The target was dethiobiotin synthetase from an unclassified Picosynechococcus, possibly just one domain of it. The site combined its N-terminus with the end of a helix and the loop that follows. The binder was a 119-residue nanobody, numbered sequentially here rather than by an antibody scheme.

Target sequence: MDYKTAYQYLSSQSSLSDRRSFLALLEQRQAPIPGQVTNILLTLKAIYQHVEGLDSIDRGLAQMLFRLAYDSRQYYEAGKREGANWPPLLNEDLSRIAQGVNNILSNQWLDA

Starting nanobody: QVQLVESGGGLVQPGGSLRLSCAASGSTSNIHKMGWYRQAPGEQRESVASMNRRGRAYYADSVKGRFTISRDNAKNTVALQMNSLKPEDTAVYYCHALDYYGGKLDEYWGQGTQVTVSS

Predicted structure:
Amino acid sequence: MDYKTAYQYLSSQSSLSDRRSFLALLEQRQAPIPGQVTNILLTLKAIYQHVEGLDSIDRGLAQMLFRLAYDSRQYYEAGKREGANWPPLLNEDLSRIAQGVNNILSNQWLDA
Amino acid sequence: QVQLVESGGGLVQPGGSLRLSCAASGSTSNIHKMGWYRQAPGEQRESVASMNRRGRAYYADSVKGRFTISRDNAKNTVALQMNSLKPEDTAVYYCHALDYYGGKLDEYWGQGTQVTVSS
């Protein structure tokens, strides 16, 4: 997966304006579409492989990573308090996404 | 602007070897990563191998142990030694580079070179 494709995919899945994006679905208390989590995880690994060894990343990438790791968790927890019907593995999937973000930011890839 | 020029493609029998080369020119102040992608007819373009400036290499699982990437940072060149070639390695091979400046990566592509592995 080339850098532009990976960057654009993270941008699309962290956008609230696309109502079928990963983040928008969680905001709406809806389950992710099949394959979204897997594709996000693959894309995070691709981003890591592209940016590994750099001293900085652009602010746009940083914001997308923050939304995917932090805002997604906030929507999940709020939905859980509201009685949303979350998929059983979503909690673990969010932890894997957060680990992928932390791997990128720490410049060290650790499998979850 | 960065320009990438590939060379070394061709026709080879199964089990044979080829060496691809790519040179970057133009505004090449800090090329962070160089590598190779390939695309067979009717298929999606896939990563083959890459190397960053620190010498960290990545390989697709399908080419590990058969292909070796090398890079000359001073000349901004990357090479791909392809050994034990198989018919499924037949594709157009594209040189790829990520140039780093101002906290951003800019992506550049070569024109591609045909590799055909045929018995």

Every structure and binding outcome here is a computer prediction, not a measurement.

At the start, the nanobody's CDR1 and CDR2 met the target from Gln49 to Leu54. CDR3 reached the target's Tyr3, His50, Leu54 and Ser56, and joined framework residues against its N-terminus. Each variant was built on the working design, the best so far, and compared with it.

## Variant 1: H32Y, Y58G

The short version for H32Y with Y58G: much worse predicted binding. No reliable complex was modelled. His32 in CDR1 had hydrogen-bonded to the target's backbone at His50 and Glu52, while Tyr58 in CDR2 had rested on its Gln49 and Glu52. Tyrosine may not have fitted the histidine's place, and glycine removed a packing surface.

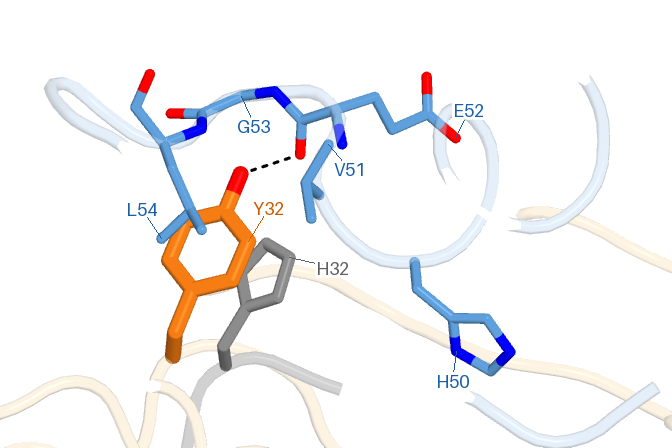
H32Y beside target residues His50 to Leu54, with the old side chain gray, the new one orange and the target blue. Here and below, any dashes link polar atoms that lie close in one sampled model; a bond that most other predictions lack is treated as absent in the text.

## Variant 2: K33R, L98Y

Predicted affinity after K33R and L98Y: sharply reduced. The binder's Lys33 (CDR1) had hydrogen-bonded to the target's Gln49 backbone and His50, and its Leu98 (CDR3) had leaned on Tyr3 and His50. No dependable pose emerged, perhaps because larger side chains crowded that histidine.

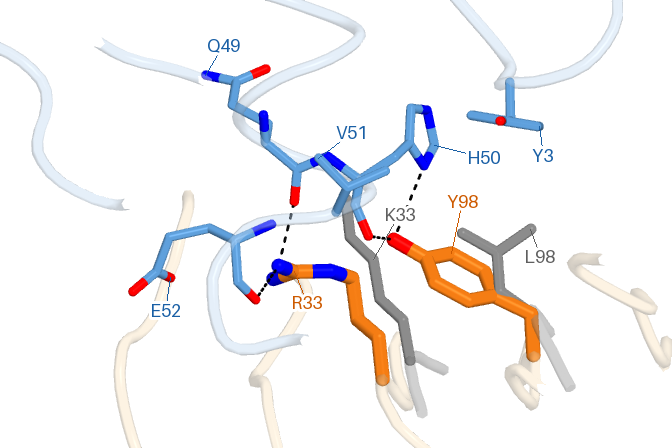
K33R and L98Y near the target's Tyr3, Gln49 and His50.

## Variant 3: N52K, L98R

The N52K/L98R variant was predicted to bind far less avidly than the working design. Its placement was uncertain. Lysine may have been too long to repeat the hydrogen bond from CDR2's Asn52 to the target's Glu52 backbone, and arginine brought bulk and charge where leucine had packed.

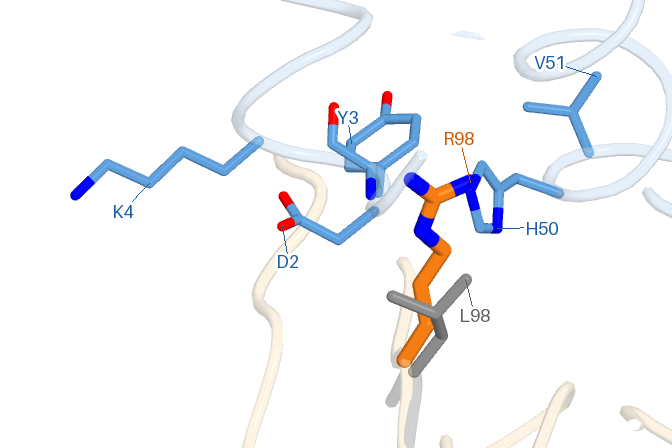
L98R, laid onto the earlier pose, near the target's Tyr3 and His50.

## Variant 4: G103N, L105I

In brief, G103N with L105I meant much worse modelled binding, with no trustworthy pose. In CDR3, Gly103 had grazed the target's Ser56 to Asp58, and Leu105 had packed against its Tyr3 and Leu54. Losing glycine's flexibility, or branching nearer the backbone with isoleucine, could have distorted the loop.

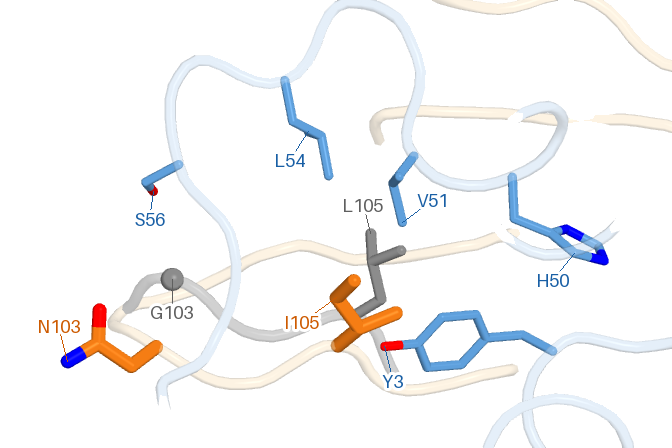
L105I and G103N with the target's Tyr3, Leu54 and Ser56.

## Variant 5: Y58D, L98R, L105W

Affinity after Y58D, L98R and L105W was predicted to fall steeply. The model could not settle on a complex. Aspartate replaced a ring with negative charge beside the target's Glu52, while both leucines touching its Tyr3 gave way to larger residues. Any of these could have been responsible.

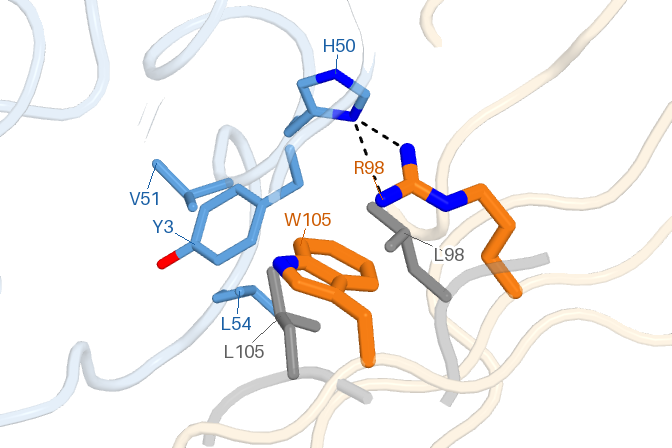
L105W and L98R near the target's Tyr3, His50 and Leu54.

## Variant 6: Y100F, K104V

The Y100F/K104V variant was expected to bind about as well as the working design. In CDR3, Phe100 kept tyrosine's packing on the target's Leu54 and lay against Ser56 without the former hydrogen bond, suggesting the hydroxyl was dispensable. Val104, like lysine, only brushed the target's Asp58. Neither mutation was kept.

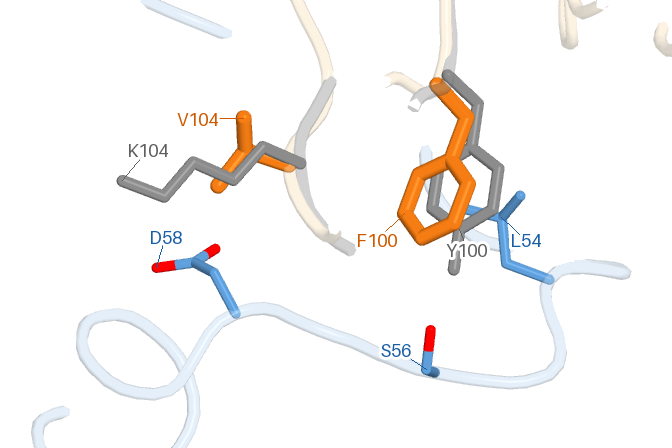
Y100F and K104V with the target's Leu54, Ser56 and Asp58.

## Variant 7: N52D, R54Y

The short version for N52D with R54Y: far weaker predicted binding. No convincing pose remained. CDR2's Asn52 and Arg54 had hydrogen-bonded to the target's backbone at Glu52 and Gly53. Adding a negative charge and removing a positive one probably suited this acidic loop poorly.

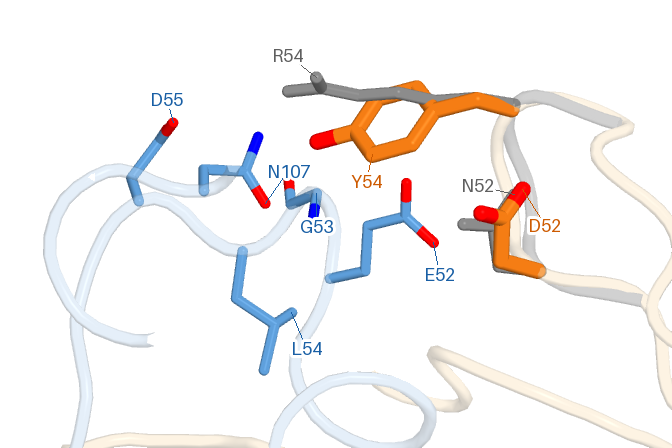
R54Y and N52D, laid onto the earlier pose, beside target residues Glu52 to Asp55.

## Variant 8: Y58F, Y100E, G102R

Predicted affinity after Y58F, Y100E and G102R: improved. The binder's Phe58 still packed on the target's Gln49 and Glu52, and Glu100 on its Leu54, although both lost tyrosine's hydrogen bonding. Arg102 skimmed the target's Ser56, which gained a hydrogen bond from the backbone of the binder's Gly103. That bond may have helped, but no single mutation could be credited. This became the working design.

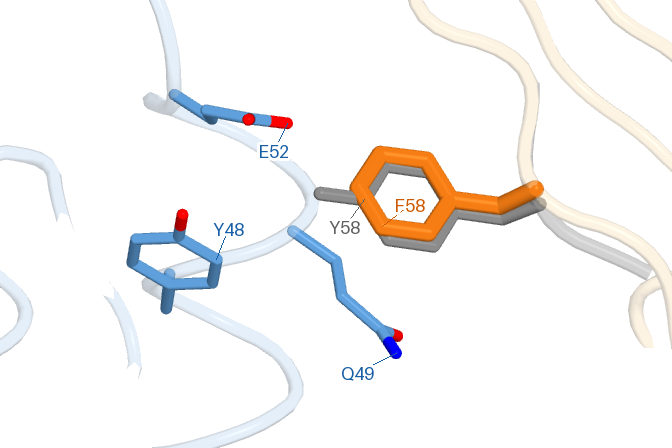
Y58F against the target's Tyr48, Gln49 and Glu52.

## Variant 9: K33M, E100Y, R102S

The K33M/E100Y/R102S variant was expected to bind far less avidly than the working design, and could not be placed reliably. Methionine kept lysine's bulk without its hydrogen bonds to the target's Gln49 and His50. Tyr100 had been tolerated before and Arg102 had made little contact, which cast suspicion on Met33 without proving it.

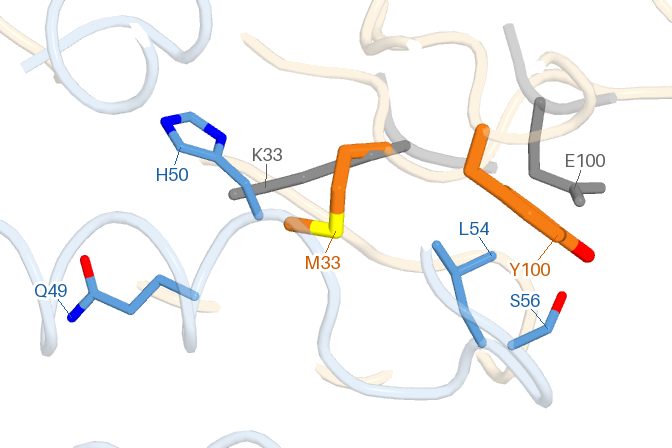
E100Y and K33M, laid onto the earlier pose, near the target's Gln49, His50, Leu54 and Ser56.

## Variant 10: R56T, E100D, R102W

In short, R56T, E100D and R102W left predicted binding about the same. In CDR2, Thr56 gave up arginine's salt bridge to the target's Glu52. Asp100 still packed on the target's Leu54, Trp102 grazed its Ser56 and Ile57, and the backbone bond from the binder's Gly103 disappeared. Neither lost interaction seemed essential. The working design stayed.

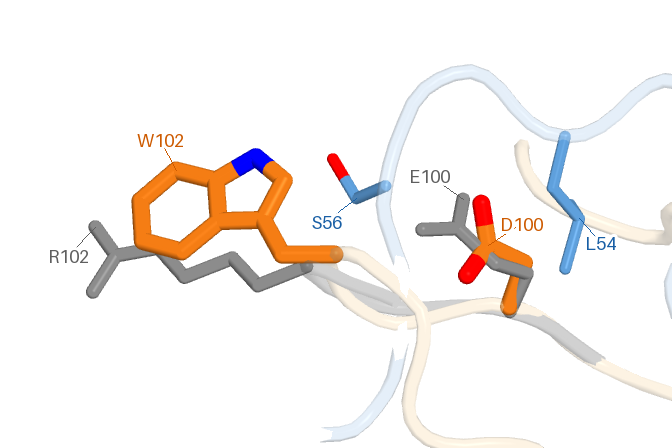
E100D and R102W with the target's Leu54 and Ser56.

## Variant 11: K33G, R53K

Affinity after K33G and R53K was predicted to improve. The contacts did not explain why. Gly33 gave up lysine's hold on the target's Gln49 and His50, and CDR2 position 53 had no steady contact before or after. The binder's His32 also lost its hydrogen bond to the target's His50, and Gly103 its bonds to Ser56 and Asp58. Relief of crowding was one possibility. Both mutations were carried forward.

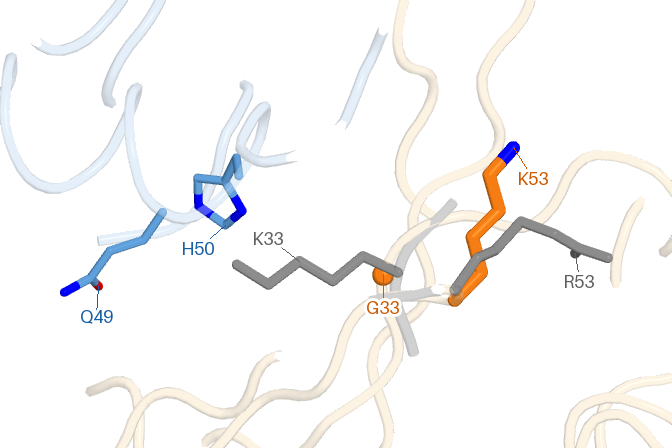
K33G and R53K with the target's Gln49 and His50.

## Variant 12: F58Y, E100Y, G103K

The F58Y/E100Y/G103K variant was predicted to bind less avidly than the working design. Tyr58 hydrogen-bonded to the target's Glu52 but lost the packing that phenylalanine now made there and on Tyr48. Tyr100 bonded to the target's Asp55 and Ser56, which Lys103 only brushed. The binder's Arg54 lost a salt bridge to the target's Asp55, and Leu105 its contact with His50. The added hydrogen bonds apparently did not compensate.

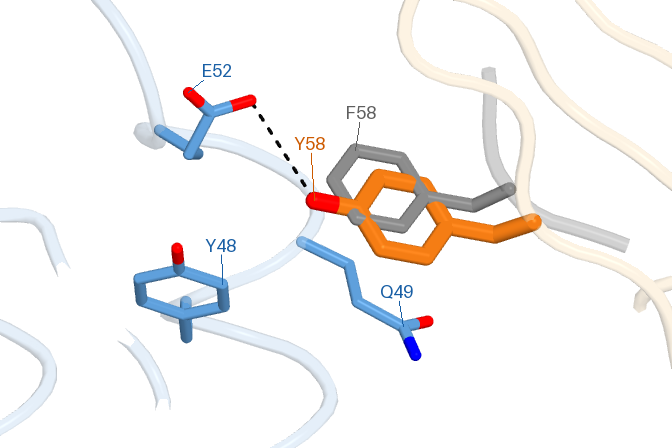
F58Y beside the target's Tyr48, Gln49 and Glu52.

## Variant 13: R54L, F58L, G103T

The short version for R54L, F58L and G103T: much worse computed binding, with no credible complex. Leu54 could not offer arginine's salt bridge to the target's Asp55, and Leu58 lacked the flat ring that had covered its Tyr48, Gln49 and Glu52. Threonine may also have stiffened CDR3.

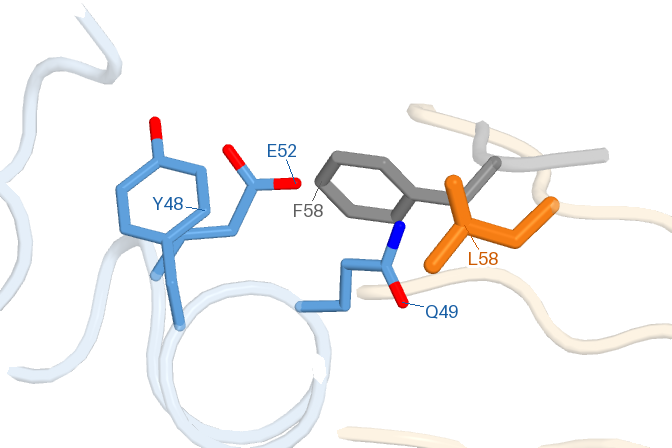
F58L near the target's Tyr48, Gln49 and Glu52.

## Variant 14: H32F, R56E

Predicted affinity after H32F and R56E: greatly reduced. The pose was unresolved. Phenylalanine had no polar atoms to replace histidine's hydrogen bond to the target's Glu52 backbone. Glutamate put a like charge where arginine had paired with that same residue, plausibly a harsher change than the threonine tolerated earlier.

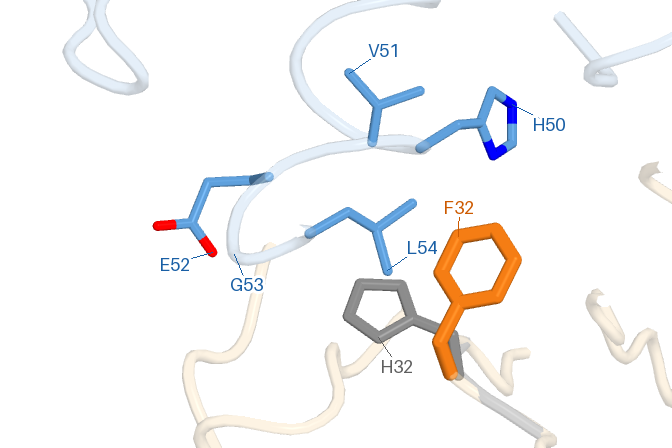
H32F, laid onto the earlier pose, beside target residues His50 to Leu54.

## Variant 15: L98A, K104I

The L98A/K104I variant was expected to bind more avidly than the working design. Ala98 withdrew from the target's Tyr3 and His50, and Ile104 packed on its Asp58 without the salt bridge lysine had by then formed. The binder's Arg54 lost its bridge to the target's Asp55, but framework Ser47 gained a hydrogen bond to the Met1 backbone. A smaller residue 98 may have let the nanobody settle better, though it was not tested alone. Both mutations were kept.

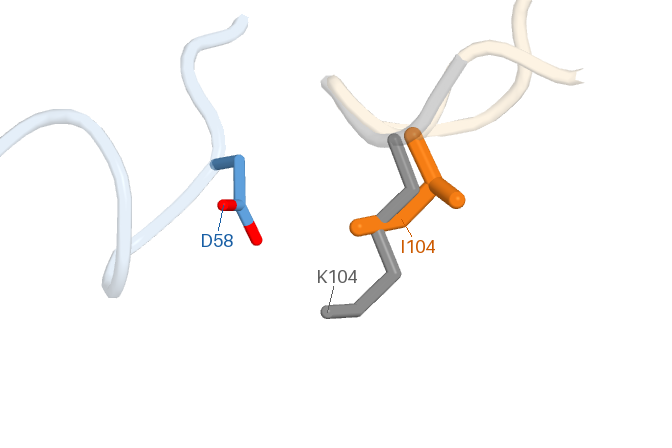
K104I against the target's Asp58.

## Variant 16: F58Q, L105I, E107W

In brief, F58Q, L105I and E107W meant far worse predicted binding, and no firm pose was found. Glutamine removed the ring at binder position 58, and isoleucine reshaped a contact with the target's Tyr3 and His50. Tryptophan removed a like charge near the target's Asp2, but displaced a CDR3 glutamate that had hydrogen-bonded to its backbone at Tyr3 and Lys4.

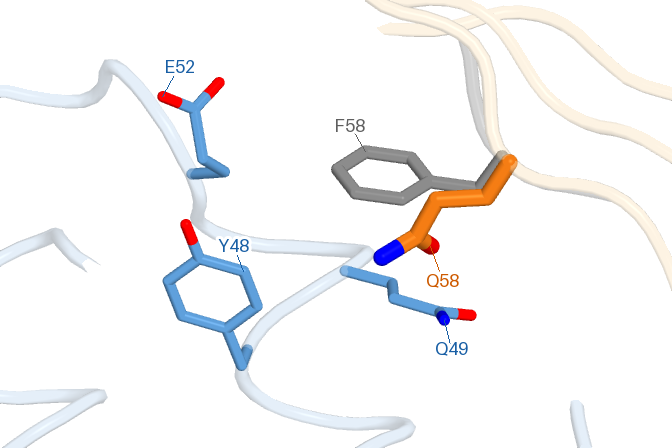
F58Q, laid onto the earlier pose, near the target's Tyr48, Gln49 and Glu52.

## Variant 17: E100Q, G103D, I104M

Affinity after E100Q, G103D and I104M was predicted to drop sharply. Gln100 only grazed the target's Leu54, where glutamate had packed, while Met104 kept contact with Asp58. Asp103 hydrogen-bonded to the target's Ser56 but pressed against Asp58, so charge repulsion may have contributed.

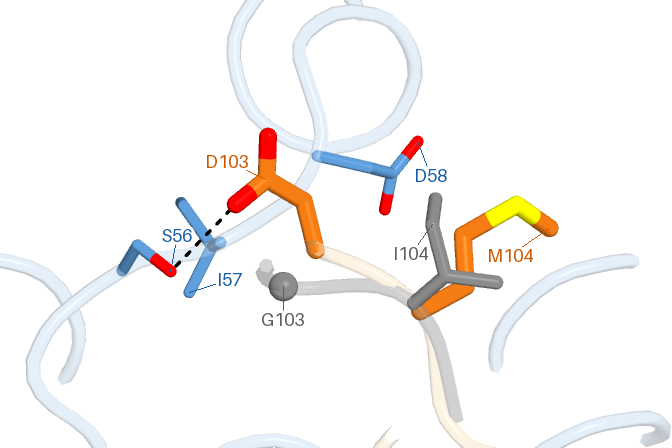
G103D and I104M with the target's Ser56, Ile57 and Asp58.

## The final design

Variant 15 was the best overall, with a confidently modelled interface and far better predicted binding than the start. It carried K33G, R53K, Y58F, L98A, Y100E, G102R and K104I.

Final nanobody: QVQLVESGGGLVQPGGSLRLSCAASGSTSNIHGMGWYRQAPGEQRESVASMNKRGRAFYADSVKGRFTISRDNAKNTVALQMNSLKPEDTAVYYCHAADEYRGILDEYWGQGTQVTVSS

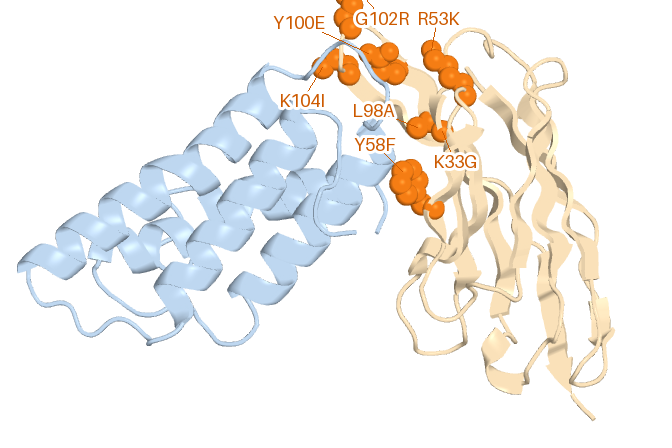
The final complex, with the target pale blue, the binder pale orange and side chains changed from the start as orange spheres.

Because mutations always came in groups, the preferences at single positions are inferences. The predictions favored polar side chains that hydrogen-bond to the target's backbone: binder His32 and Asn52 at Glu52, Arg54 at Gly53, Glu107 at Tyr3 and Lys4, and Tyr37 and Ser47 at Met1. They also favored an aromatic ring at binder position 58, preferably phenylalanine, over the target's Tyr48, Gln49 and Glu52, and leucine at 105 against its Tyr3 and His50. The binder's Trp109 packed on the target's Asp2.

Small residues suited binder positions 33 and 98. Positions 100, 102 and 104 accepted varied side chains, with the better designs keeping position 100 packed on the target's Leu54. The predictions argued against larger rings at binder position 32, added bulk at 98, replacing Gly103, and acidic residues in CDR2 facing the target's Glu52.